# Swaps in an antibody Fv against a putative pterin-4-alpha-carbinolamine dehydratase

Target, a putative pterin-4-alpha-carbinolamine dehydratase from Pseudomonadota (residues unprefixed): MSTALSEKTCSACRGGVPSLDTDEAGKLLAEVPEWQLNDDATLLSREFRFDNFRQAMTFAGQVGELAEEQGHHPVITFGWGFCRIETQTRKIHGLHENDFILAAKIDELLN

Starting Fv (heavy chain H: and light chain L:, each numbered sequentially): VH: EVTLKESGPALVKPTQTLTLTCTFSGFFFINILDEVGWIRQPPGKALEWLANIYVTEENDYNPSLKNRLTISKDTSKNQVVLTMTNMDPVDTATYYCARGDEDNKWVWGQGTMVTVSS VL: DIQMTQSPSSLSASVGDRVTITCLASEDLHNRLAWYQQKPGKAPKLLIYAASRLDSGVPSRFSGSGSGTDYTLTISSLQPEDFATYYCQQYFNVPLTFGGGTKVEIK

This is the structural model for those sequences.
């Protein structure tokens, strides 16, 4: 029985590890189906909608605390009624399992 | 608009240390998706990657340069600095800095020519 | 280290010709490949990223194709401003490496 992404913990990205390819990223995307990949499957993103600025700000803060806990950090952009999350592992120029682990944990913040 | 400009000495003597500064605008190098790198090109020859610097991660260096390289940043000045020790005439090249974004699209500076001779 | 073999090293062509340049990698790049154009005295300019995606403002006569270890840059109808040197570059793994370049000269 495989461990769900949201139950895993982000780990340090070791040097010499290649980024996930499009097929590998696609398999992990199936576990976070509301997230989007960019054209070459090197960036993972999702935009969350809210009714106002305070809701967006509160969610952004929760994502920030989660990122600190996991040691893997996204770019968080929020304003009135939205919060957009972008995650990538810059050192490998693409995606690592950590990006998908973080995405799965972010999705659970809404549960 | 992202721009980068390299500055430093045009002439360096063998064995000296080269210090090059990349001054940039259009980004602040505080977004963890930003990356800055240095590339060189000897006259009439191919491009050679030297080093990358990240916002929070450890720097990467071309291993063929035997630990001669150090890359650092000063985000308050919008600068990245490359230091290369023990310069030799074979290191004569145009040196470029460049910024990569989250889509792996790179914008390059104009380059600066460094000649290594006695 | 990923070795990038670019061919031909030079070619001569006329305006209007179809030009094809190839880049062979020593291992699968998973489409993490870019093409650059460089004119004398100028910095390289990005043409193609992700093997086949045109950078903004790049004319549609440029196209990238290929996968795995074999990649191709095609100029469908060569223009006077296209006489330059072209480089492929992999960004799959460190150290980042470039092809040796292809100089496209006027015939």
């Amino acid at each position: 029985m495989s461990t769900a992404l949201s139950e895993k913990t982000c780990s340090a990205c070791r040097g010499g590890v290649p980024s996930l390819d499009t097929d590998e990223a696609g398999k992990l995307l199936a576990e976070v189906p509301e997230w989007q990949l960019n054209d070459d499957a090197t960036l993972l993103s999702r935009e969350f909608r809210f009714d106002n600025f305070r809701q967006a700000m509160t969610f952004a803060g929760q994502v920030g605390e989660l990122a600190e806990e996991q040691g893997h950090h996204p770019v968080i952009t929020f304003g009135w009624g939205f919060c957009r999350i972008e995650t990538q592992t810059r050192k490998i120029h693409g995606l690592h399992e950590n990006d998908f682990i973080l995405a799965a944990k972010i999705d659970e913040l809404l549960n | 608009e992202v721009t980068l400009k390299e500055s430093g000495p045009a002439l360096v003597k063998p064995t000296q240390t080269l210090t090059l500064t990349c001054t940039f605008s259009g980004f602040f190098f505080i977004n963890i998706l930003d990356e800055v790198g240095w590339i060189r090109q000897p006259p009439g020859k191919a491009l050679e990657w030297l080093a990358n610097i990240y916002v929070t991660e450890e720097n990467d260096y071309n291993p063929s340069l035997k630990n001669r390289l150090t890359i650092s940043k000063d985000t308050s000045k919008n600068q990245v600095v490359l230091t290369m020790t023990n310069m030799d005439p074979v290191d004569t090249a145009t040196y470029y800095c460049a910024r990569g974004d989250e889509d792996n699209k790179w914008v390059w500076g104009q380059g600066t020519m460094v000649t290594v001779s006695s | 280290d990923i070795q990038m073999t670019q061919s031909p090293s030079s070619l001569s062509a006329s305006v209007g010709d179809r030009v094809t340049i190839t880049c062979l990698a020593s291992e699968d790049l998973h489409n993490r490949l870019a093409w650059y154009q460089q004119k004398p005295g100028k910095a390289p300019k990005l043409l193609i990223y992700a093997a086949s995606r045109l950078d903004s403002g790049v004319p549609s006569r440029f196209s990238g194709s290929g996968s795995g270890t074999d990649y191709t840059l095609t100029i469908s109808s060569l223009q006077p401003e296209d006489f330059a040197t072209y480089y492929c570059q992999q960004y799959f793994n460190v150290p980042l490496t470039f092809g040796g370049g292809t100089k496209v000269e006027i015939k």

The structures and binding effects described here are all model predictions, and none is an experimental finding.

## Trial 1: H:E58W and H:N104D

Together, H:E58W and H:N104D are predicted to impair binding severely. In the starting design, which remains the current lead, H:E58 in CDR-H2 makes a backbone hydrogen bond to K91, and H:N104 in CDR-H3 hydrogen-bonds to R90 and the H93 backbone. The variant cannot be placed reliably, and neither swap can be blamed alone.

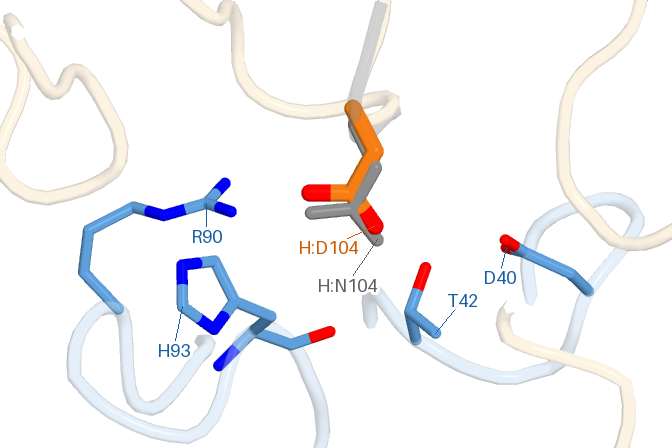
H:N104D overlaid on the earlier pose, with the old side chain gray, the new one orange and target residues D40, T42, R90 and H93 blue. In every panel, a dashed line is a polar contact in that particular model; some don't hold up in repeat predictions, and the text doesn't count them.

## Trial 2: H:I32L and H:Y54A

With H:I32L and H:Y54A, the Fv is expected to be a much weaker binder. H:I32 in CDR-H1 rests against H73 and P74, while H:Y54 in CDR-H2 lies against R90 and K91. Losing the aromatic ring may leave those long side chains unsupported, but the variant's pose is uncertain and leucine could also contribute.

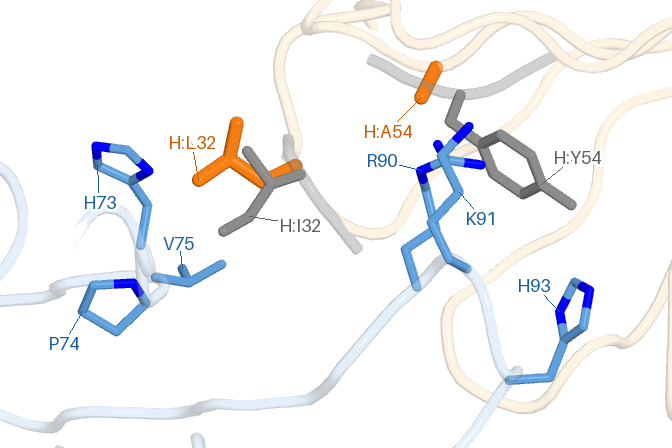
H:I32L and H:Y54A with target residues H73, P74, R90 and K91.

## Trial 3: H:E57D

H:E57D leaves predicted binding about the same and is not kept. The shorter CDR-H2 side chain loses its contact with K91, while H:L33 gains a backbone hydrogen bond to R90. Either the lost contact matters little or the new bond offsets it.

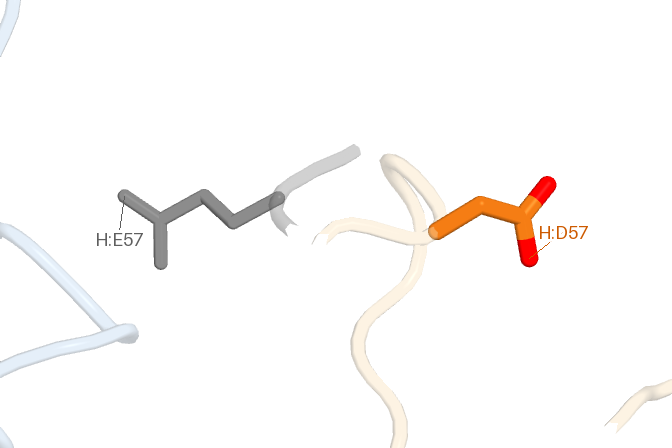
H:E57D, with the old binder overlaid on the new pose and no target residue close enough to draw.

## Trial 4: L:H30N

By the model, L:H30N is about as likely to bind as the current lead, which stays. Asparagine in CDR-L1 still sits against D21 but lacks histidine's hydrogen bond to it, suggesting that this bond contributes little.

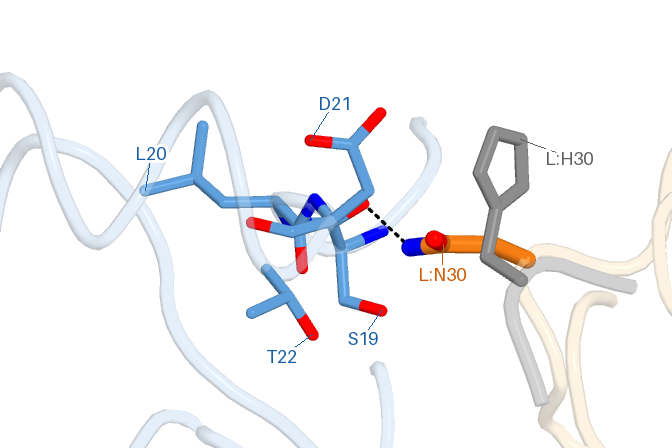
L:H30N with target residues S19, L20, D21 and T22.

## Trial 5: H:I32F and H:D34S

Combining H:I32F and H:D34S in CDR-H1 makes binding far less likely, by the model. Before the swaps, H:I32 contacts H73 and P74, and H:D34 only grazes R90. A bulky ring might crowd the site, or serine might alter the loop, but there is no dependable pose to settle the cause.

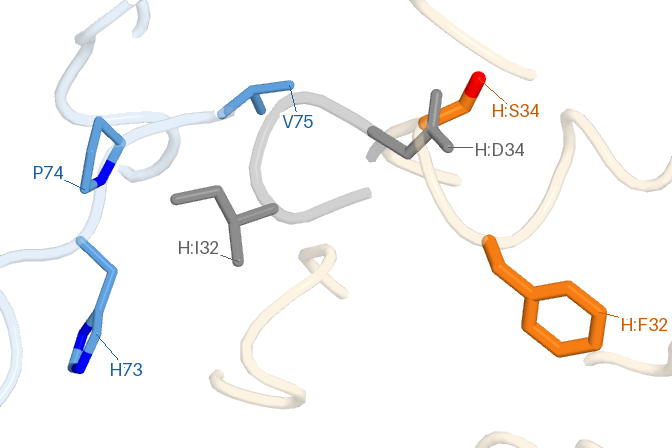
H:I32F and H:D34S overlaid on the earlier pose, with target residues H73, P74 and V75.

## Trial 6: H:I32P and H:L33F

Little change in binding is predicted for H:I32P with H:L33F, and neither is kept. Proline contacts V75 in place of H73 and P74. Phenylalanine retains leucine's contacts with V75 and Q88 and also reaches L43, E86 and T87. H:E102 no longer sits near the like-charged E86. These apparent gains may only balance what the isoleucine provides.

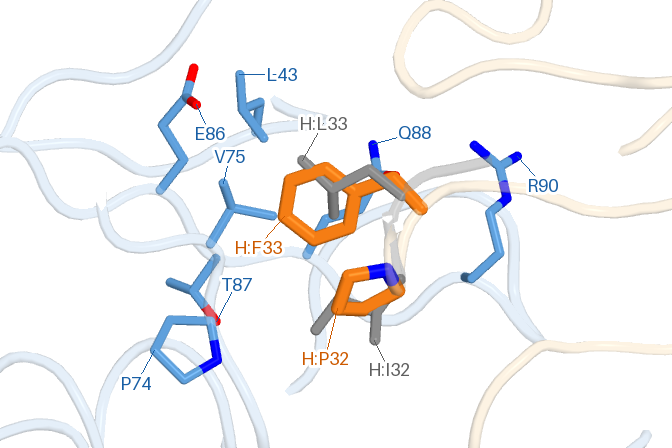
H:L33F and H:I32P with target residues L43, P74, V75, E86, T87 and Q88.

## Trial 7: H:Y54D and H:N104S

The pair H:Y54D and H:N104S is expected to give a far weaker binder. It removes the ring lying against R90 and K91, along with the amide at the position bonded to R90 and H93. No trustworthy pose emerges. An extra acid near these basic residues apparently cannot make up for the combined loss.

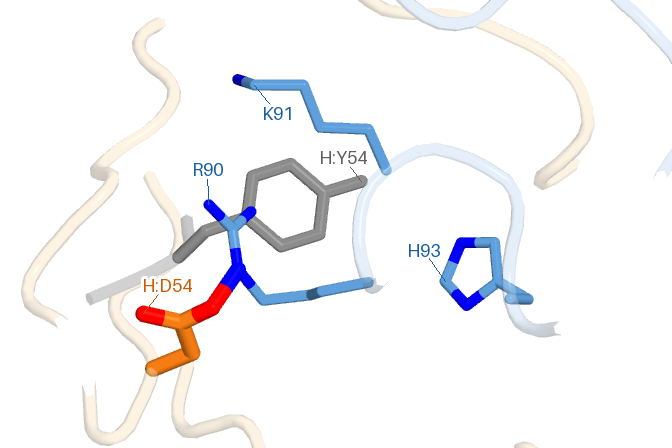
H:Y54D with target residues R90, K91 and H93.

## Trial 8: H:E102D and L:N93S

H:E102D and L:N93S have little predicted effect on binding, so the current lead stands. H:E102 in CDR-H3 contacts L43 and makes a backbone hydrogen bond to Q88, but lies near the negative E86. Aspartate holds no lasting contact, and serine in CDR-L3 only brushes G15 and G16. The pose shifts: H:I32 leaves H73 for V75, T87 and Q88, while H:L33 loses V75 and H:E35 loses its packing against H93.

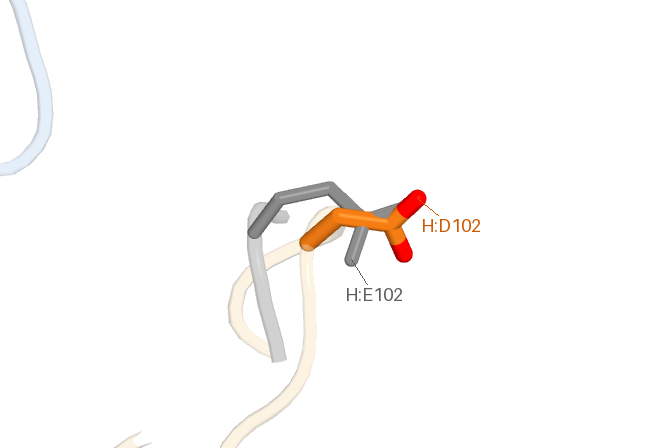
H:E102D, with the old binder overlaid on the new pose and no target residue within drawing range.

## Trial 9: H:E102Q and L:A50Y

The variant with H:E102Q and L:A50Y is expected to be a comparable binder and is set aside. Glutamine gives up the L43 and Q88 contacts and merely skims R90, while tyrosine in CDR-L2 loses alanine's contact with D40. The pose shifts much as in trial 8. Any relief from repulsion by E86 may be cancelled by these losses.

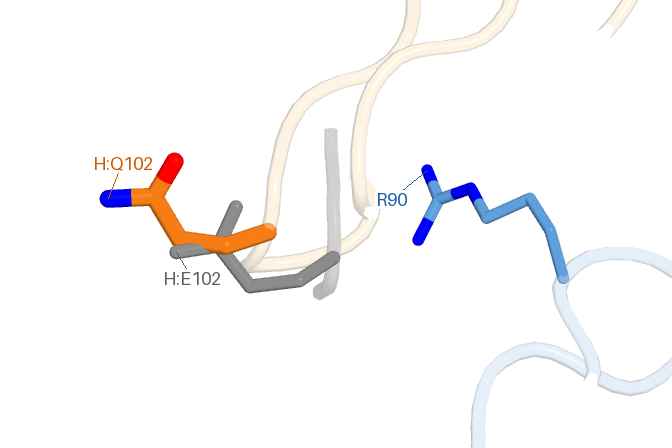
H:E102Q and target residue R90, with the old binder overlaid on the new pose.

## Trial 10: H:E102K and L:F92I

H:E102K with L:F92I is predicted to improve binding, and this variant becomes the current lead. Lysine forms a salt bridge with E86 while preserving the L43 contact and the backbone bond to Q88. L:I92 in CDR-L3 rests on P18 as phenylalanine does. Elsewhere, H:L33 gains a backbone bond to R90, H:I32 loses P74 and H:E57 loses K91. Turning repulsion into attraction is the likeliest explanation, though this trial does not separate the swaps.

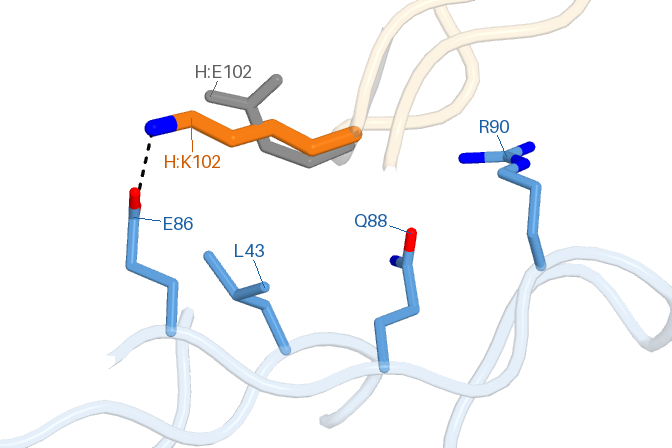
H:E102K with target residues L43, E86, Q88 and R90.

## Trial 11: H:D34E and H:T56E

Adding H:D34E and H:T56E is expected to give a stronger binder, and both join the current lead. H:E34 remains at the fringe of R90. In CDR-H2, H:E56 lies against H73 and hydrogen-bonds to it, where threonine has no consistent partner. H:L33 trades its R90 bond for contact with E86, and H:E57 regains K91, also bonding to its backbone. The longer reach of H:E56 plausibly helps, but the credit belongs to the pair.

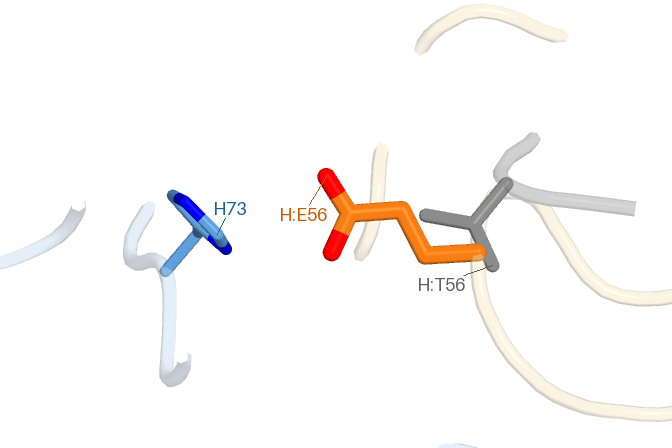
H:T56E with target residue H73.

## Trial 12: H:D103F

By the model, H:D103F makes the Fv more likely to bind, and it is carried forward. Aspartate in CDR-H3 hydrogen-bonds to N38, whereas phenylalanine makes only glancing contact with N38 and L43. H:K102 also loses its L43 contact. The contacts do not explain the improvement.

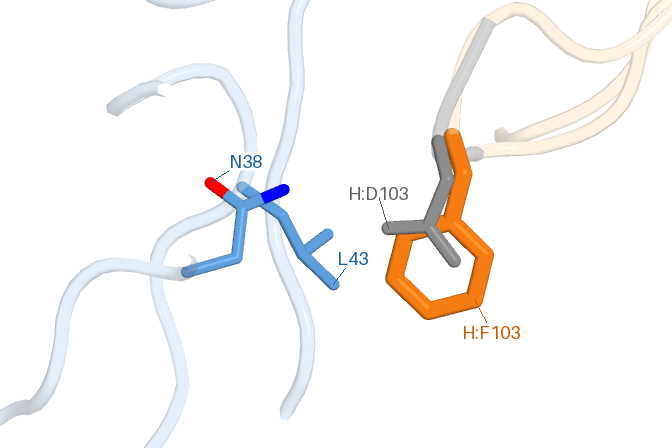
H:D103F with target residues N38 and L43.

## Trial 13: L:N93R

L:N93R is predicted neither to improve nor to impair binding appreciably, and is not kept. In the current lead this CDR-L3 asparagine sits against G16, and arginine does the same. Its added length and charge find no new partner.

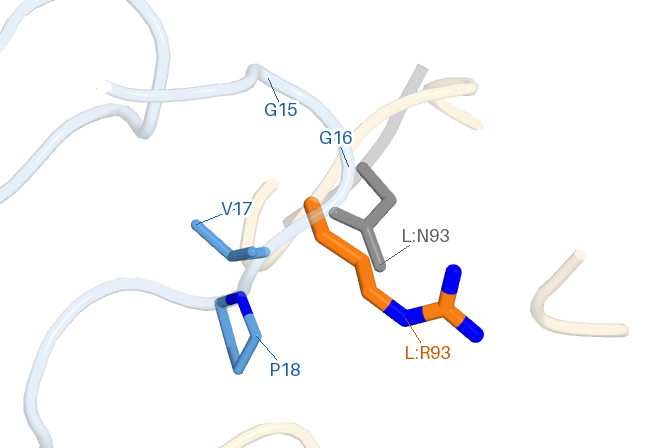
L:N93R with target residues G15, G16, V17 and P18.

## Trial 14: H:N59D and L:H30N

With H:N59D and L:H30N, expected binding is essentially unchanged, and the current lead stays. H:D59 in CDR-H2 remains peripheral to K91, forming no salt bridge despite its charge. L:N30 settles against D21, which histidine now only grazes, without evident benefit.

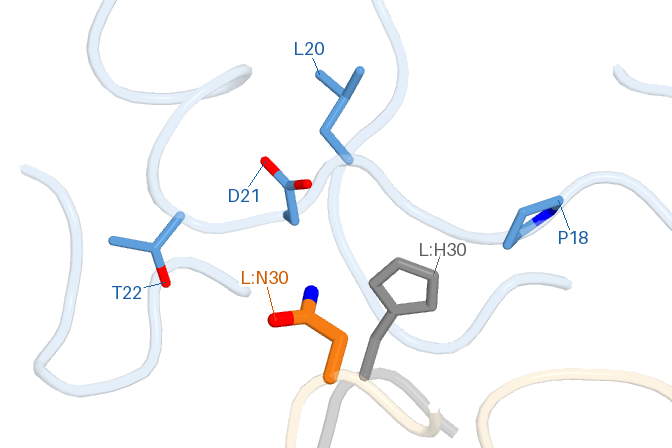
L:H30N with target residues P18, L20, D21 and T22.

## Trial 15: L:Y91K

A weaker binder is expected from L:Y91K, so the swap is dropped. The CDR-L3 tyrosine lies against H93 and makes a backbone hydrogen bond to it, while lysine only brushes the target's I92 and H93. A flat ring probably supports this histidine better than a flexible, charged chain. L:N93 also loses G16, and new contacts from H:K102 to L43 and from L:R32 to the A41 backbone apparently fail to compensate.

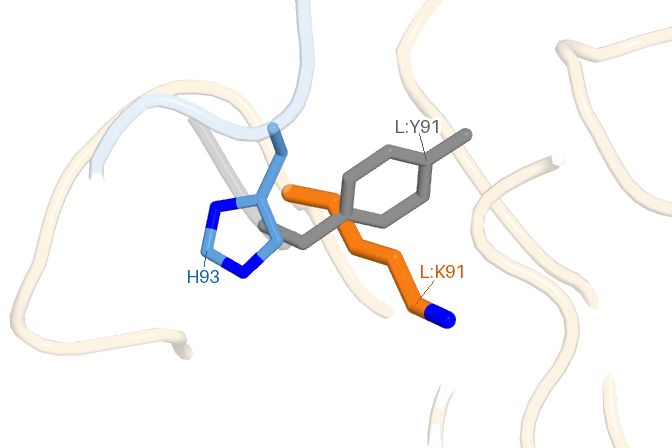
L:Y91K with target residue H93.

## Trial 16: H:K102F

H:K102F is predicted to impair binding sharply, and lysine stays. Phenylalanine keeps the backbone bond to Q88 and contacts L43, and H:L33 regains its bond to R90, but the E86 salt bridge disappears. As a single swap, this suggests that charge pairing matters much more here than hydrophobic contact.

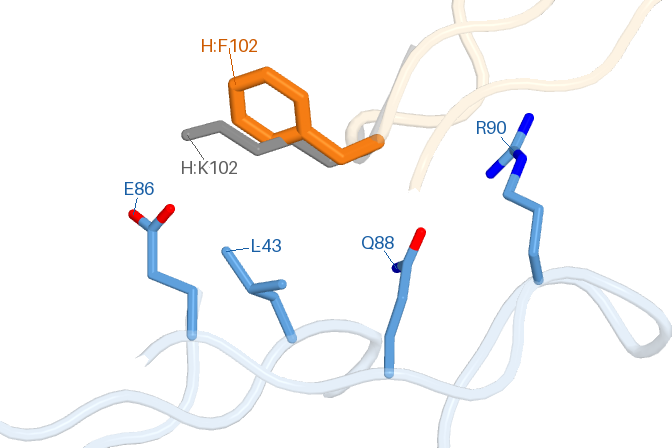
H:K102F with target residues L43, E86, Q88 and R90.

## The final design

The best design is the one from trial 12, carrying H:D34E, H:T56E, H:E102K, H:D103F and L:F92I. It is expected to be a much stronger binder than the starting Fv.

Final sequence: VH: EVTLKESGPALVKPTQTLTLTCTFSGFFFINILEEVGWIRQPPGKALEWLANIYVEEENDYNPSLKNRLTISKDTSKNQVVLTMTNMDPVDTATYYCARGDKFNKWVWGQGTMVTVSS VL: DIQMTQSPSSLSASVGDRVTITCLASEDLHNRLAWYQQKPGKAPKLLIYAASRLDSGVPSRFSGSGSGTDYTLTISSLQPEDFATYYCQQYINVPLTFGGGTKVEIK

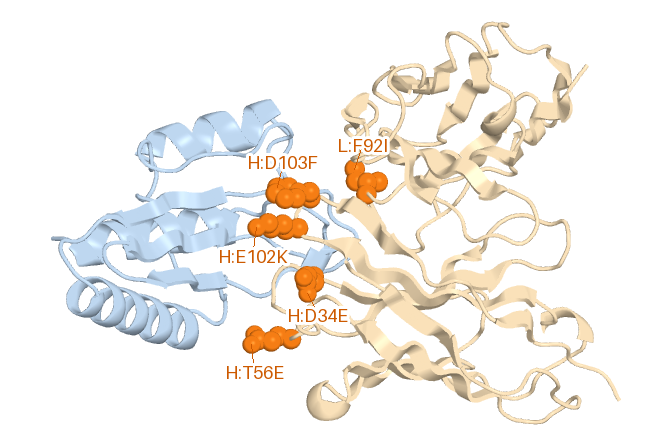
The whole final complex, with the target pale blue, the binder pale orange and side chains that differ from the start as orange spheres.

## What this target wants from a binder

The predictions favor lysine at H:102, paired with E86, and tyrosine at L:91, against H93. Single swaps support both, and also favor phenylalanine over aspartate at H:103 for reasons that remain unclear. Glutamate at H:56, reaching H73, is favored in combination with H:D34E.

Around R90 and K91, the modelled interface combines salt bridges from the untested H:E35 and H:D60, the aromatic ring of H:Y54, and hydrogen bonds from H:E58 and H:N104. Every variant altering H:Y54, H:E58 or H:N104 fares far worse, though always with two swaps at once. Nonpolar H:I32 and H:L33 cover H73 through V75, and L:R53, also untested, pairs with D39.

The predictions argue against phenylalanine at H:102, lysine at L:91 and H:I32F combined with H:D34S, and suggest keeping acids away from E86. Added charge without a partner, as at H:59 or L:93, brings no predicted gain.